Biochemist: The target is a bacterial KilA-N DNA-binding domain-containing protein.

Target sequence: MDIQAIQQIIFYVRGQRVILDFHLAELYEVETKILKQAVRRNIERFPDDFMFELTKDEINSLIHNIRSQSVIFNWPSITYTPFAFTEQGVAMLSSVLRSERAIKVNI

Starting binder: MTKKQKREALFILMGLQNKGIKIPDTKEEMIEDFKSALSKIGDEFGDYKDKFIDNLSEEELKEFYKVANQQ

Predicted complex (target, then binder):
């Protein structure tokens, strides 16, 4: 069991442990675009202590401090300001994704 | 690990880290910590969480605590 790989996708931002949208998209087997759209449709369920958008400075700081990530190869080379989710935010995201995709849950 | 098992492991790690971790003396106490972490966070695990935790050895349970304490 490679628990170290899971720990490597937990970052520390604004004094909080967070998981980024593209890592969660991988774990939930959904495109990051679809995940972000689901969050936006349910934005009232994601107060600032559940989810926030990283600033460019925060992104640059994380990239500077990059660690090996066995779950995900590289930092995605695309867009832009990832959503960051705290523990409560991931729990809410799980509920949101489950209600919108209940038939297609993969094991 | 399947993707679902990776999600379960993620929730367990985050739950342990947010509690300020002390390694319990017994396997039963470790299992209780893990179940509490999954029940607190993941509605999606209502059907599956006990199966994942039930299949973990005491050494695997201890490994979660060791990793969580590495910060």
């Amino acid at each position: 069991m490679d628990i170290q790989a899971i720990q490597q996708i937990i970052f520390y931002v604004r004094g909080q442990r967070v998981i980024l949208d593209f890592h969660l998209a991988e774990l939930y087997e959904v495109e990051t675009k679809i995940l972000k759209q689901a969050v936006r449709r349910n934005i009232e369920r994601f107060p600032d202590d559940f989810m926030f958008e990283l600033t460019k400075d925060e992104i640059n700081s994380l990239i500077h401090n990059i660690r090996s990530q066995s779950v995900i190869f590289n930092w995605p080379s695309i867009t832009y300001t990832p959503f960051a989710f705290t523990e409560q935010g991931v729990a809410m995201l799980s509920s949101v994704l489950r209600s919108e995709r209940a038939i297609k849950v993969n094991i | 690990m399947t993707k679902k098992q990776k999600r379960e492991a993620l929730f367990i790690l985050m739950g342990l880290q947010n509690k300020g971790i002390k390694i319990p003396d017994t396997k039963e106490e470790m299992i209780e910590d893990f179940k509490s972490a999954l029940s607190k966070i993941g509605d999606e695990f209502g059907d599956y969480k006990d199966k994942f935790i039930d299949n973990l050895s005491e050494e695997e349970l201890k490994e979660f605590y060791k990793v969580a304490n590495q910060q």

Structural biologist: All structures and changes in binding here are computed predictions, unconfirmed by measurement.

Biochemist: What does K6Q+I41R do to the starting binder?

Structural biologist: Binder Lys6 rests against target Ile6 and Leu27, and binder Ile41 against target Glu87 and Ala91. Predicted affinity is essentially unchanged, so the start remains our baseline. The glutamine keeps both of lysine's partners, suggesting that these contacts need no charge, while the arginine only grazes the target.

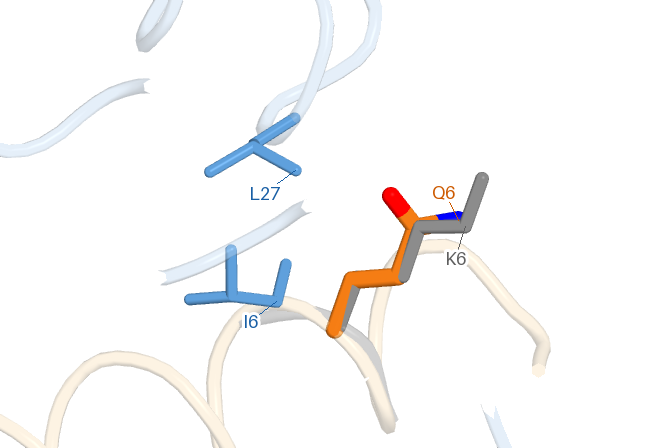
K6Q beside target Ile6 and Leu27, with the old side chain gray, the new one orange and target residues blue. Throughout, dashed lines are the polar contacts of just the one model drawn; the text follows the consensus of the predictions, so the two can differ.

Biochemist: How about R7F+I41L+D43K+F64E?

Structural biologist: Binder Arg7 hydrogen-bonds to the backbone of target Leu27. The binder's Ile41, Asp43 and Phe64 lie by target Ala91, Arg98 and Ile3, respectively. This candidate is a far poorer predicted binder, with no reliable placement on the target. Losing arginine's bond and putting a charge beside a hydrophobic residue may both contribute.

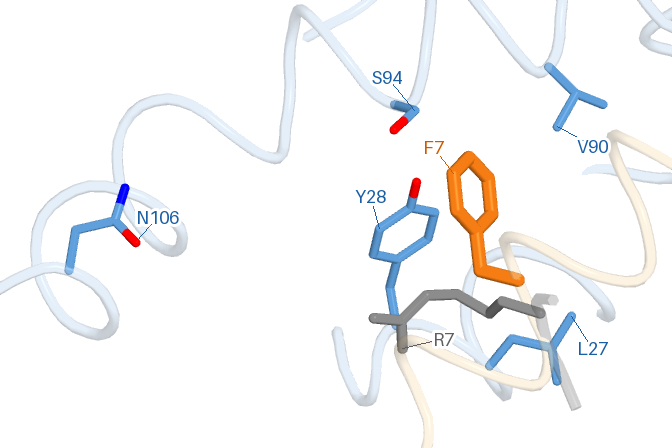
R7F with target Leu27, Tyr28, Val90 and Ser94.

Biochemist: And M14I+I41L+Y48S+L56H?

Structural biologist: Binder Met14 reaches target Arg17, Ile19 and Glu87. The binder's Ile41 also meets that glutamate, its Leu56 touches target Met1, and its Tyr48 has no steady partner. The modelled interface deteriorates sharply. Binder Ile14 touches target Ile10 and Glu87 but misses Ile19, and the other new residues make little or no contact. Methionine's flexible reach may matter here.

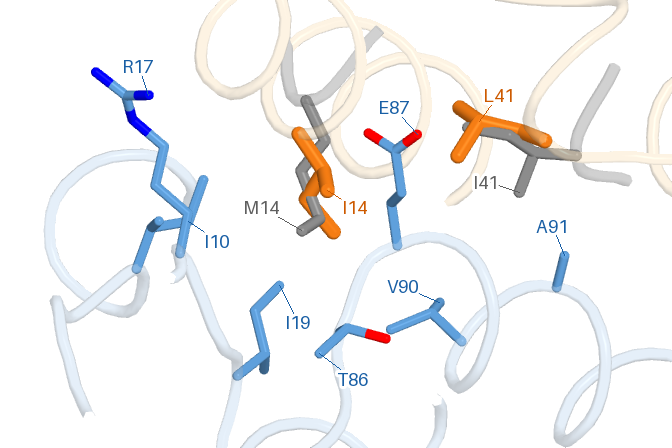
M14I+I41L among target Ile10, Arg17, Ile19, Glu87 and Ala91.

Biochemist: What happens with K4L+G42K+D43I+V67L?

Structural biologist: Of these binder residues, only Val67 has substantial contacts, with target Ile3, Gln4 and Gln7. Predicted affinity is much lower. Binder Leu67 stays beside those residues, but elsewhere a salt bridge to target Glu26 and binder Gln17's hydrogen bond disappear, so the harm may be indirect.

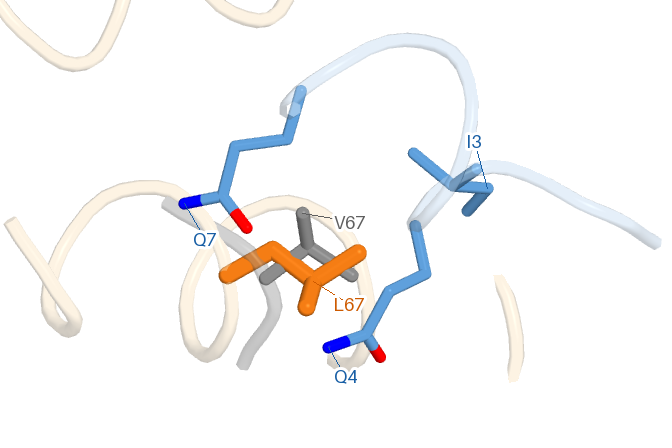
V67L beside target Ile3, Gln4 and Gln7.

Biochemist: What about V67L within K3E+F11L+L56Y+V67L?

Structural biologist: Binder Lys3 makes that salt bridge and touches target Glu29. Binder Phe11 covers target Val90 and Ala91, and binder Leu56 meets target Met1. The candidate is far inferior by the score. The new glutamate sits close to target Glu29, probably repelling it, and the smaller binder Leu11 keeps only target Val90.

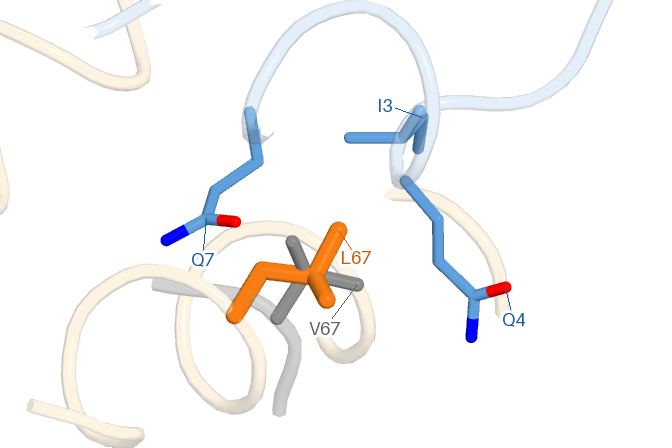
V67L with target Ile3, Gln4 and Gln7.

Biochemist: How does A9P+E44D+L56Y+Q70R fare?

Structural biologist: Binder Ala9 grazes target Ile6, and binder Leu56 touches target Met1. Hydrogen bonds join binder Glu44 to target Tyr28 and Ser94, and binder Gln70 to target Gln4. These replacements are expected to reduce affinity greatly, and no dependable complex emerges. Proline may disrupt the first helix, and aspartate may be too short for glutamate's bonds.

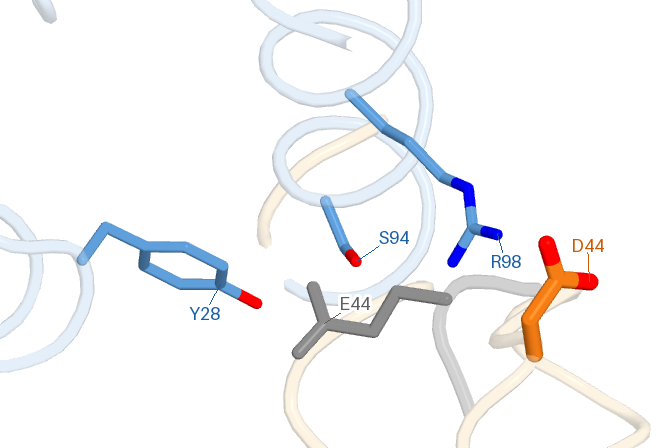
E44D overlaid on the baseline pose, near target Tyr28, Ser94 and Arg98.

Biochemist: And two alanines, D43A+V67A?

Structural biologist: Binder Asp43 brushes target Ser95 and Arg98, while binder Val67 lies on target Ile3, Gln4 and Gln7. This is a poorer predicted binder. Both alanines only skim the target, and binder Glu63 loses target Ile3, suggesting looser packing of the third helix.

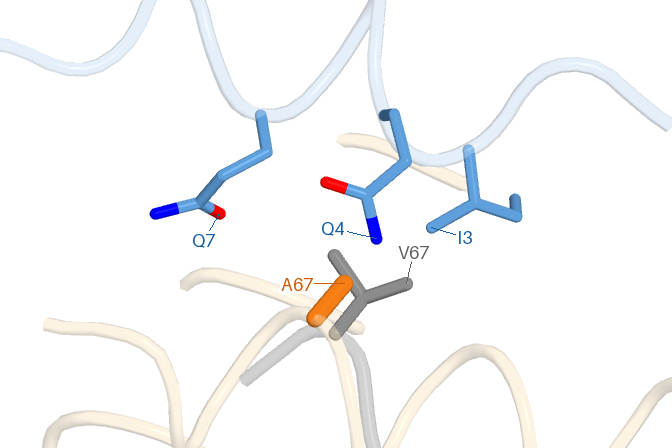
V67A beside target Ile3, Gln4 and Gln7.

Biochemist: What comes of Q17Y+K40Y+D43E+V67H?

Structural biologist: Binder Gln17 hydrogen-bonds to target Gln7 and touches Arg17. The binder's Val67 meets that same glutamine, while its Lys40 and Asp43 make glancing contacts. Predicted affinity is lower. Both tyrosines find packing partners and the histidine bonds to target Gln7, but hydrogen bonds to target Glu26 and Ser94 vanish, perhaps outweighing those gains.

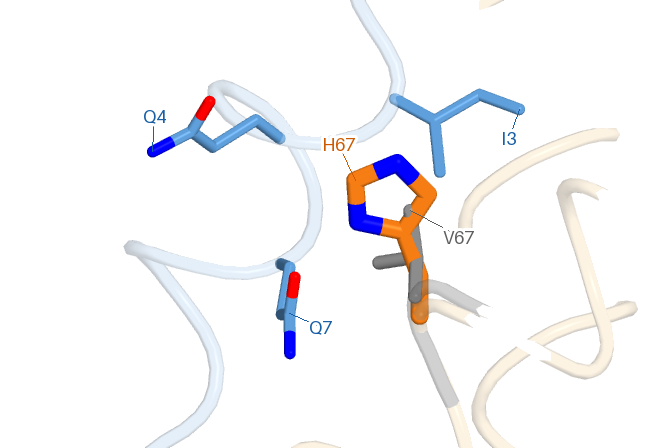
V67H near target Ile3, Gln4 and Gln7.

Biochemist: What about K6Q+A9V+I23M+D43A?

Structural biologist: Binder Lys6 lies against target Ile6 and Leu27. The binder's Ala9 and Asp43 hardly reach the target, and its Ile23 has no steady contact. The modelled interface improves, and this candidate becomes the baseline. Binder Val9 packs against target Ile3 and Ile6, binder Gln6 adds target Met1, and binder Ala43 forms a backbone hydrogen bond with target Arg98. Valine plausibly fills hydrophobic space that alanine leaves open, though its effect is not isolated.

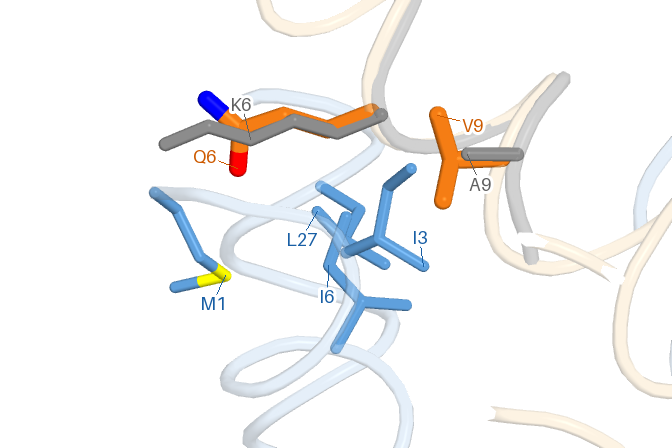
K6Q+A9V with target Met1, Ile3, Ile6 and Leu27.

Biochemist: On that baseline, what does I41R+V67A do?

Structural biologist: Binder Ile41 now touches target Ala91, and binder Val67 still meets target Ile3, Gln4 and Gln7. Predicted affinity is far lower. The arginine makes a salt bridge with target Glu87, while the alanine retains only target Gln7. The new charge pair may not compensate for the lost packing.

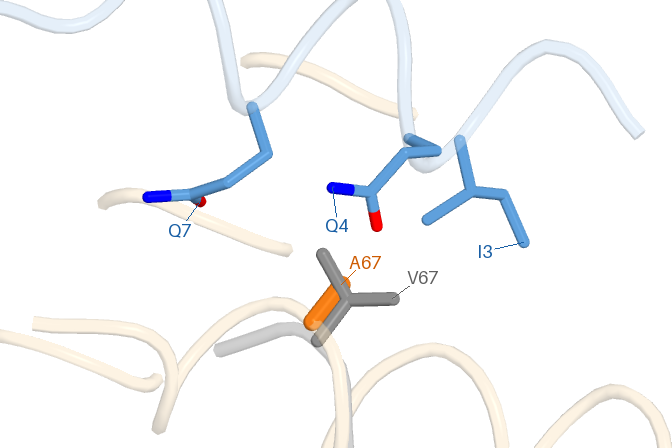
V67A facing target Ile3, Gln4 and Gln7.

Biochemist: And L13E+E44Q?

Structural biologist: Binder Leu13 sits among target Ile3, Ile6 and Gln7, and binder Glu44 bonds to target Ser94. The pair is far inferior by the score, and its binding position is uncertain. Burying a carboxylate among isoleucines is a likely cost, although E44Q could contribute.

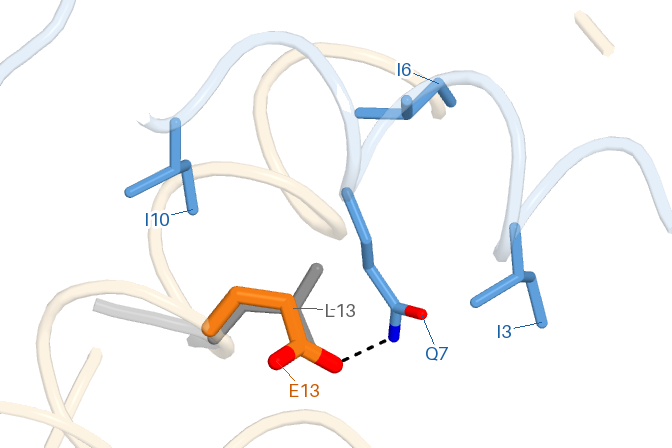
L13E among target Ile3, Ile6, Gln7 and Ile10.

Biochemist: How does R7L+N18V compare?

Structural biologist: Binder Arg7 bonds to the backbone of target Leu27, and binder Asn18 to target Glu87. The modelled interface deteriorates. The leucine still lies against target Leu27 and Tyr28, and the valine against Glu87, but neither side chain can hydrogen-bond. Packing alone seems an inadequate substitute at one or both sites.

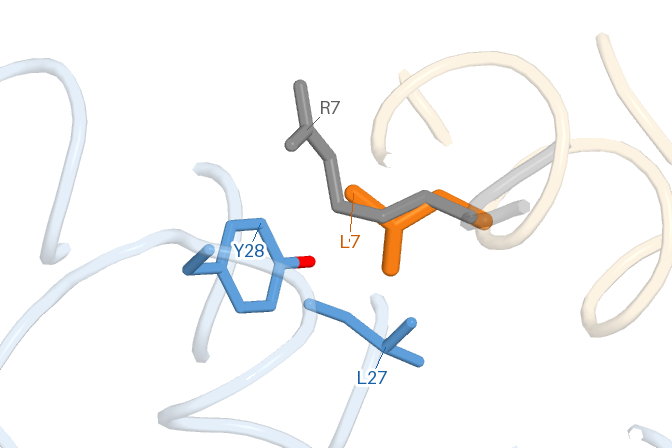
R7L beside target Leu27 and Tyr28.

Biochemist: What happens with I41Y+F64L?

Structural biologist: Binder Ile41 contacts target Ala91, and binder Phe64 contacts target Ile3. Predicted affinity is about level, so the baseline stays. The tyrosine adds target Val90 and the leucine keeps Ile3, but binder Leu13 loses some packing. Gains and losses may cancel.

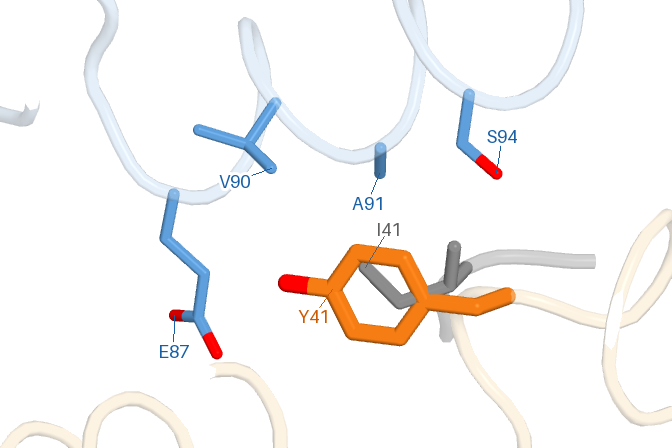
I41Y with target Glu87, Val90, Ala91 and Ser94.

Biochemist: And Q6M+Q17W+E63F+Q70H?

Structural biologist: Binder Gln6 touches target Met1, Ile6 and Leu27, and binder Gln17 bonds to target Gln7. Binder Glu63 meets target Ile3, while binder Gln70 grazes target Gln4. This is a much poorer predicted binder. Tryptophan might be too bulky, but without a trustworthy complex the cause remains open.

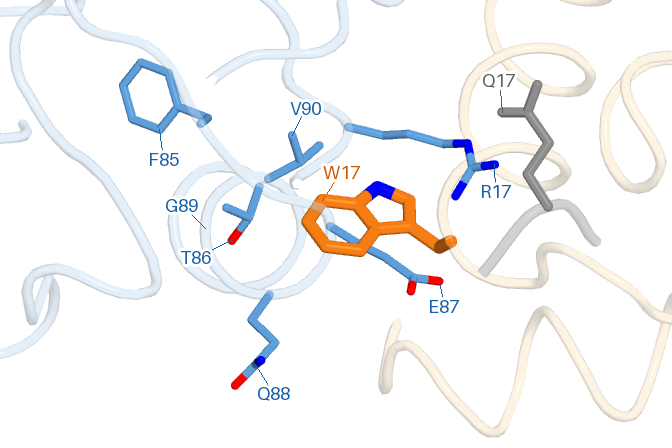
Q17W overlaid on the baseline pose, near target Arg17, Phe85 and Glu87.

Biochemist: What does F11K+Q71Y give?

Structural biologist: Binder Phe11 rests on target Val90, and binder Gln71 brushes target Arg17. The pair is expected to reduce affinity substantially. The lysine leaves target Val90 and only skims Tyr28 and Ser94, while the new tyrosine makes little contact. Losing hydrophobic cover over that valine is the likelier cause.

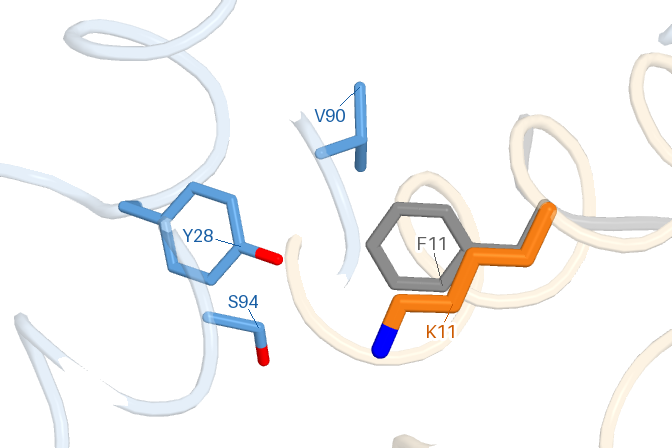
F11K near target Tyr28, Val90 and Ser94.

Biochemist: How about K3M+Q17E?

Structural biologist: Binder Lys3 pairs with target Glu26, while binder Gln17 meets target Gln7 and Arg17. Predicted affinity is much lower, and the candidate has no convincing bound arrangement. Methionine cannot keep the salt bridge, and both replacements make the binder more negative, which may suit the target's nearby glutamates poorly.

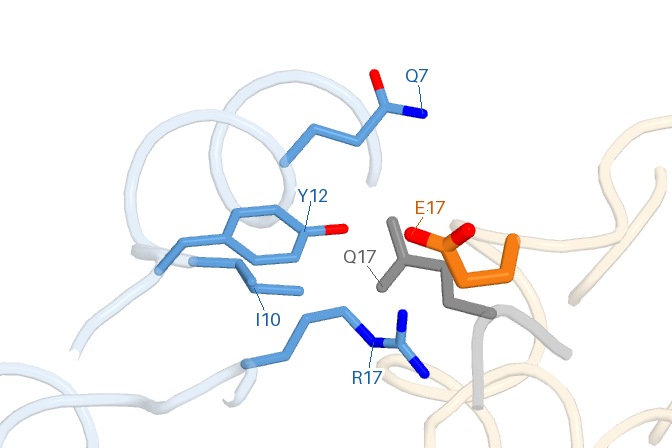
Q17E with target Gln7, Ile10, Tyr12 and Arg17.

Biochemist: And K3L+L13F+M14L+Q71E?

Structural biologist: Besides binder Lys3's salt bridge, this involves binder Leu13 against target Ile3, Ile6 and Gln7, binder Met14 against target Ile19 and Glu87, and the binder's lightly engaged Gln71. The candidate is far inferior by the score. Its contacts cannot be assigned reliably, but it may suffer from losing the charge pair while reshaping the hydrophobic center.

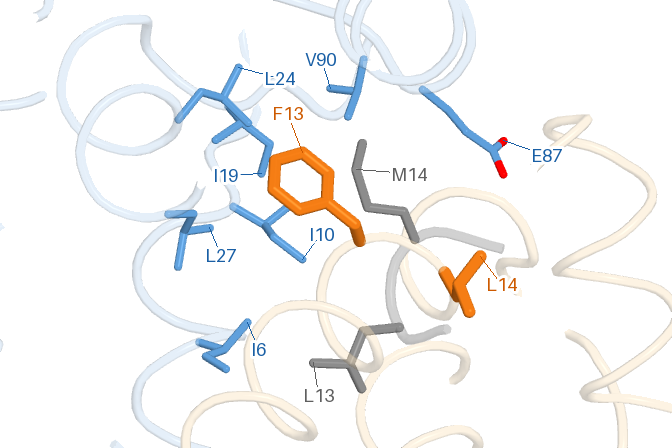
L13F+M14L overlaid on the baseline pose, with target Ile6, Ile10, Ile19 and Glu87.

Biochemist: What comes of Q17M+V67A?

Structural biologist: Binder Gln17 bonds to target Gln7 and touches Arg17, and binder Val67 lies across target Ile3, Gln4 and Gln7. Predicted affinity is higher, and both replacements enter the baseline. The methionine packs against target Ile10 and Arg17, while the alanine keeps only Gln7. Binder Leu13 and Met14 gain target Ile10 and Val18, respectively, and binder Gln70 adds a backbone hydrogen bond with target Gln7. Since the earlier V67A candidates fare worse, I suspect methionine helps by extending the hydrophobic patch, but the two may act together.

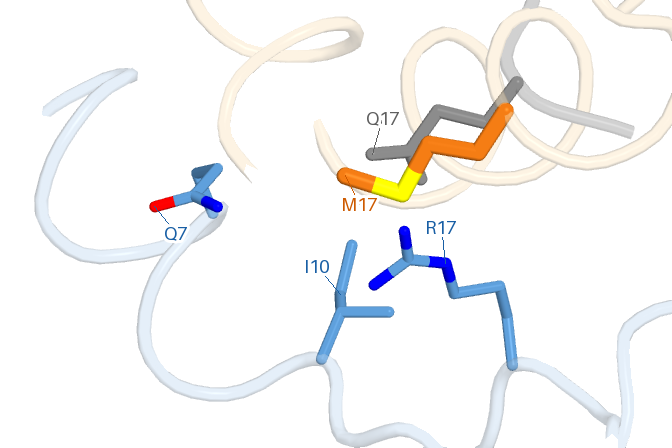
Q17M beside target Gln7, Ile10 and Arg17.

Biochemist: From there, what does I41R+Y65F do?

Structural biologist: Binder Ile41 now only grazes target Ser94, and binder Tyr65 has no steady target partner. The modelled interface deteriorates markedly. The arginine lies against target Glu87 and Gln88, while hydrogen bonds to target Tyr28 and Gln7 are lost elsewhere. The binder may shift, but I41R is tolerated in K6Q+I41R, so arginine alone is no sure explanation.

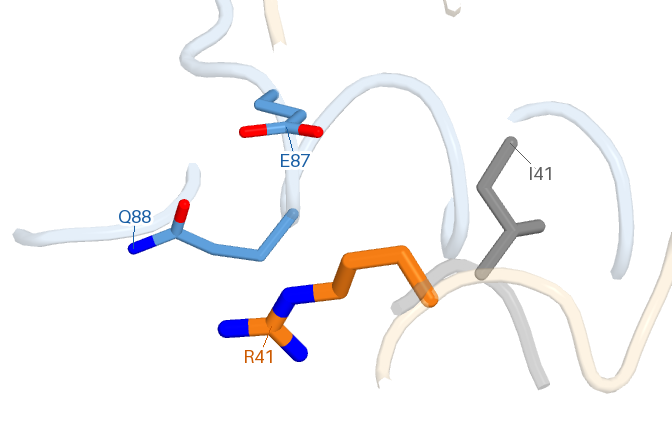
I41R near target Glu87 and Gln88, with the baseline binder overlaid on the new pose.

Biochemist: Which design comes out best overall?

Structural biologist: The one carrying K6Q+A9V+Q17M+I23M+D43A+V67A. It is a far better predicted binder than the start, with a confidently modelled interface.

Its sequence: MTKKQQREVLFILMGLMNKGIKMPDTKEEMIEDFKSALSKIGAEFGDYKDKFIDNLSEEELKEFYKAANQQ

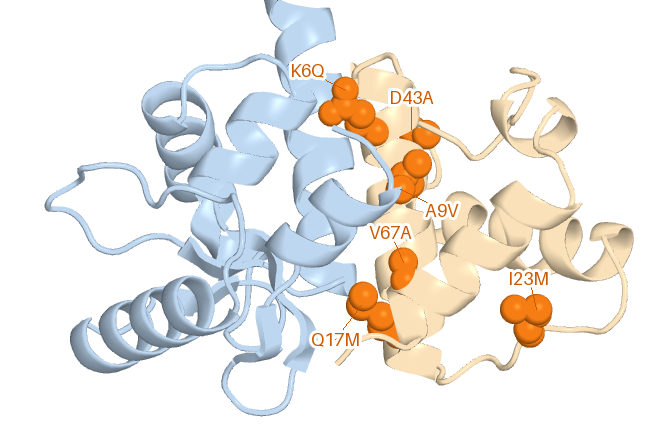
The final complex, with the target pale blue, the binder pale orange and side chains that differ from the start as orange spheres.

Biochemist: So what does this target want from a binder?

Structural biologist: The predictions favor a hydrophobic face on the binder's first helix. Its Val9, Leu10, Leu13, Met14 and Met17 cover target Ile3, Ile6, Ile10 and Ile19, with flexible methionines apparently suiting positions 14 and 17, and its aromatic Phe11 covers target Val90.

Around that face, they favor matched polar groups: binder Lys3 opposite target Glu26, binder Arg7 at the backbone of target Leu27, binder Asn18 and Lys40 at target Glu87, and binder Glu44 at target Tyr28 and Ser94. Binder position 6 accepts glutamine and position 64 accepts phenylalanine or leucine, while alanine at 43 or 67 depends on the accompanying replacements.

They disfavor candidates with charge at hydrophobic binder positions 11, 13 or 64, proline in the first helix, or loss of the binder's Lys3 or Arg7, and usually those with arginine at 41. Because every candidate combines replacements, these preferences for individual positions remain inferences.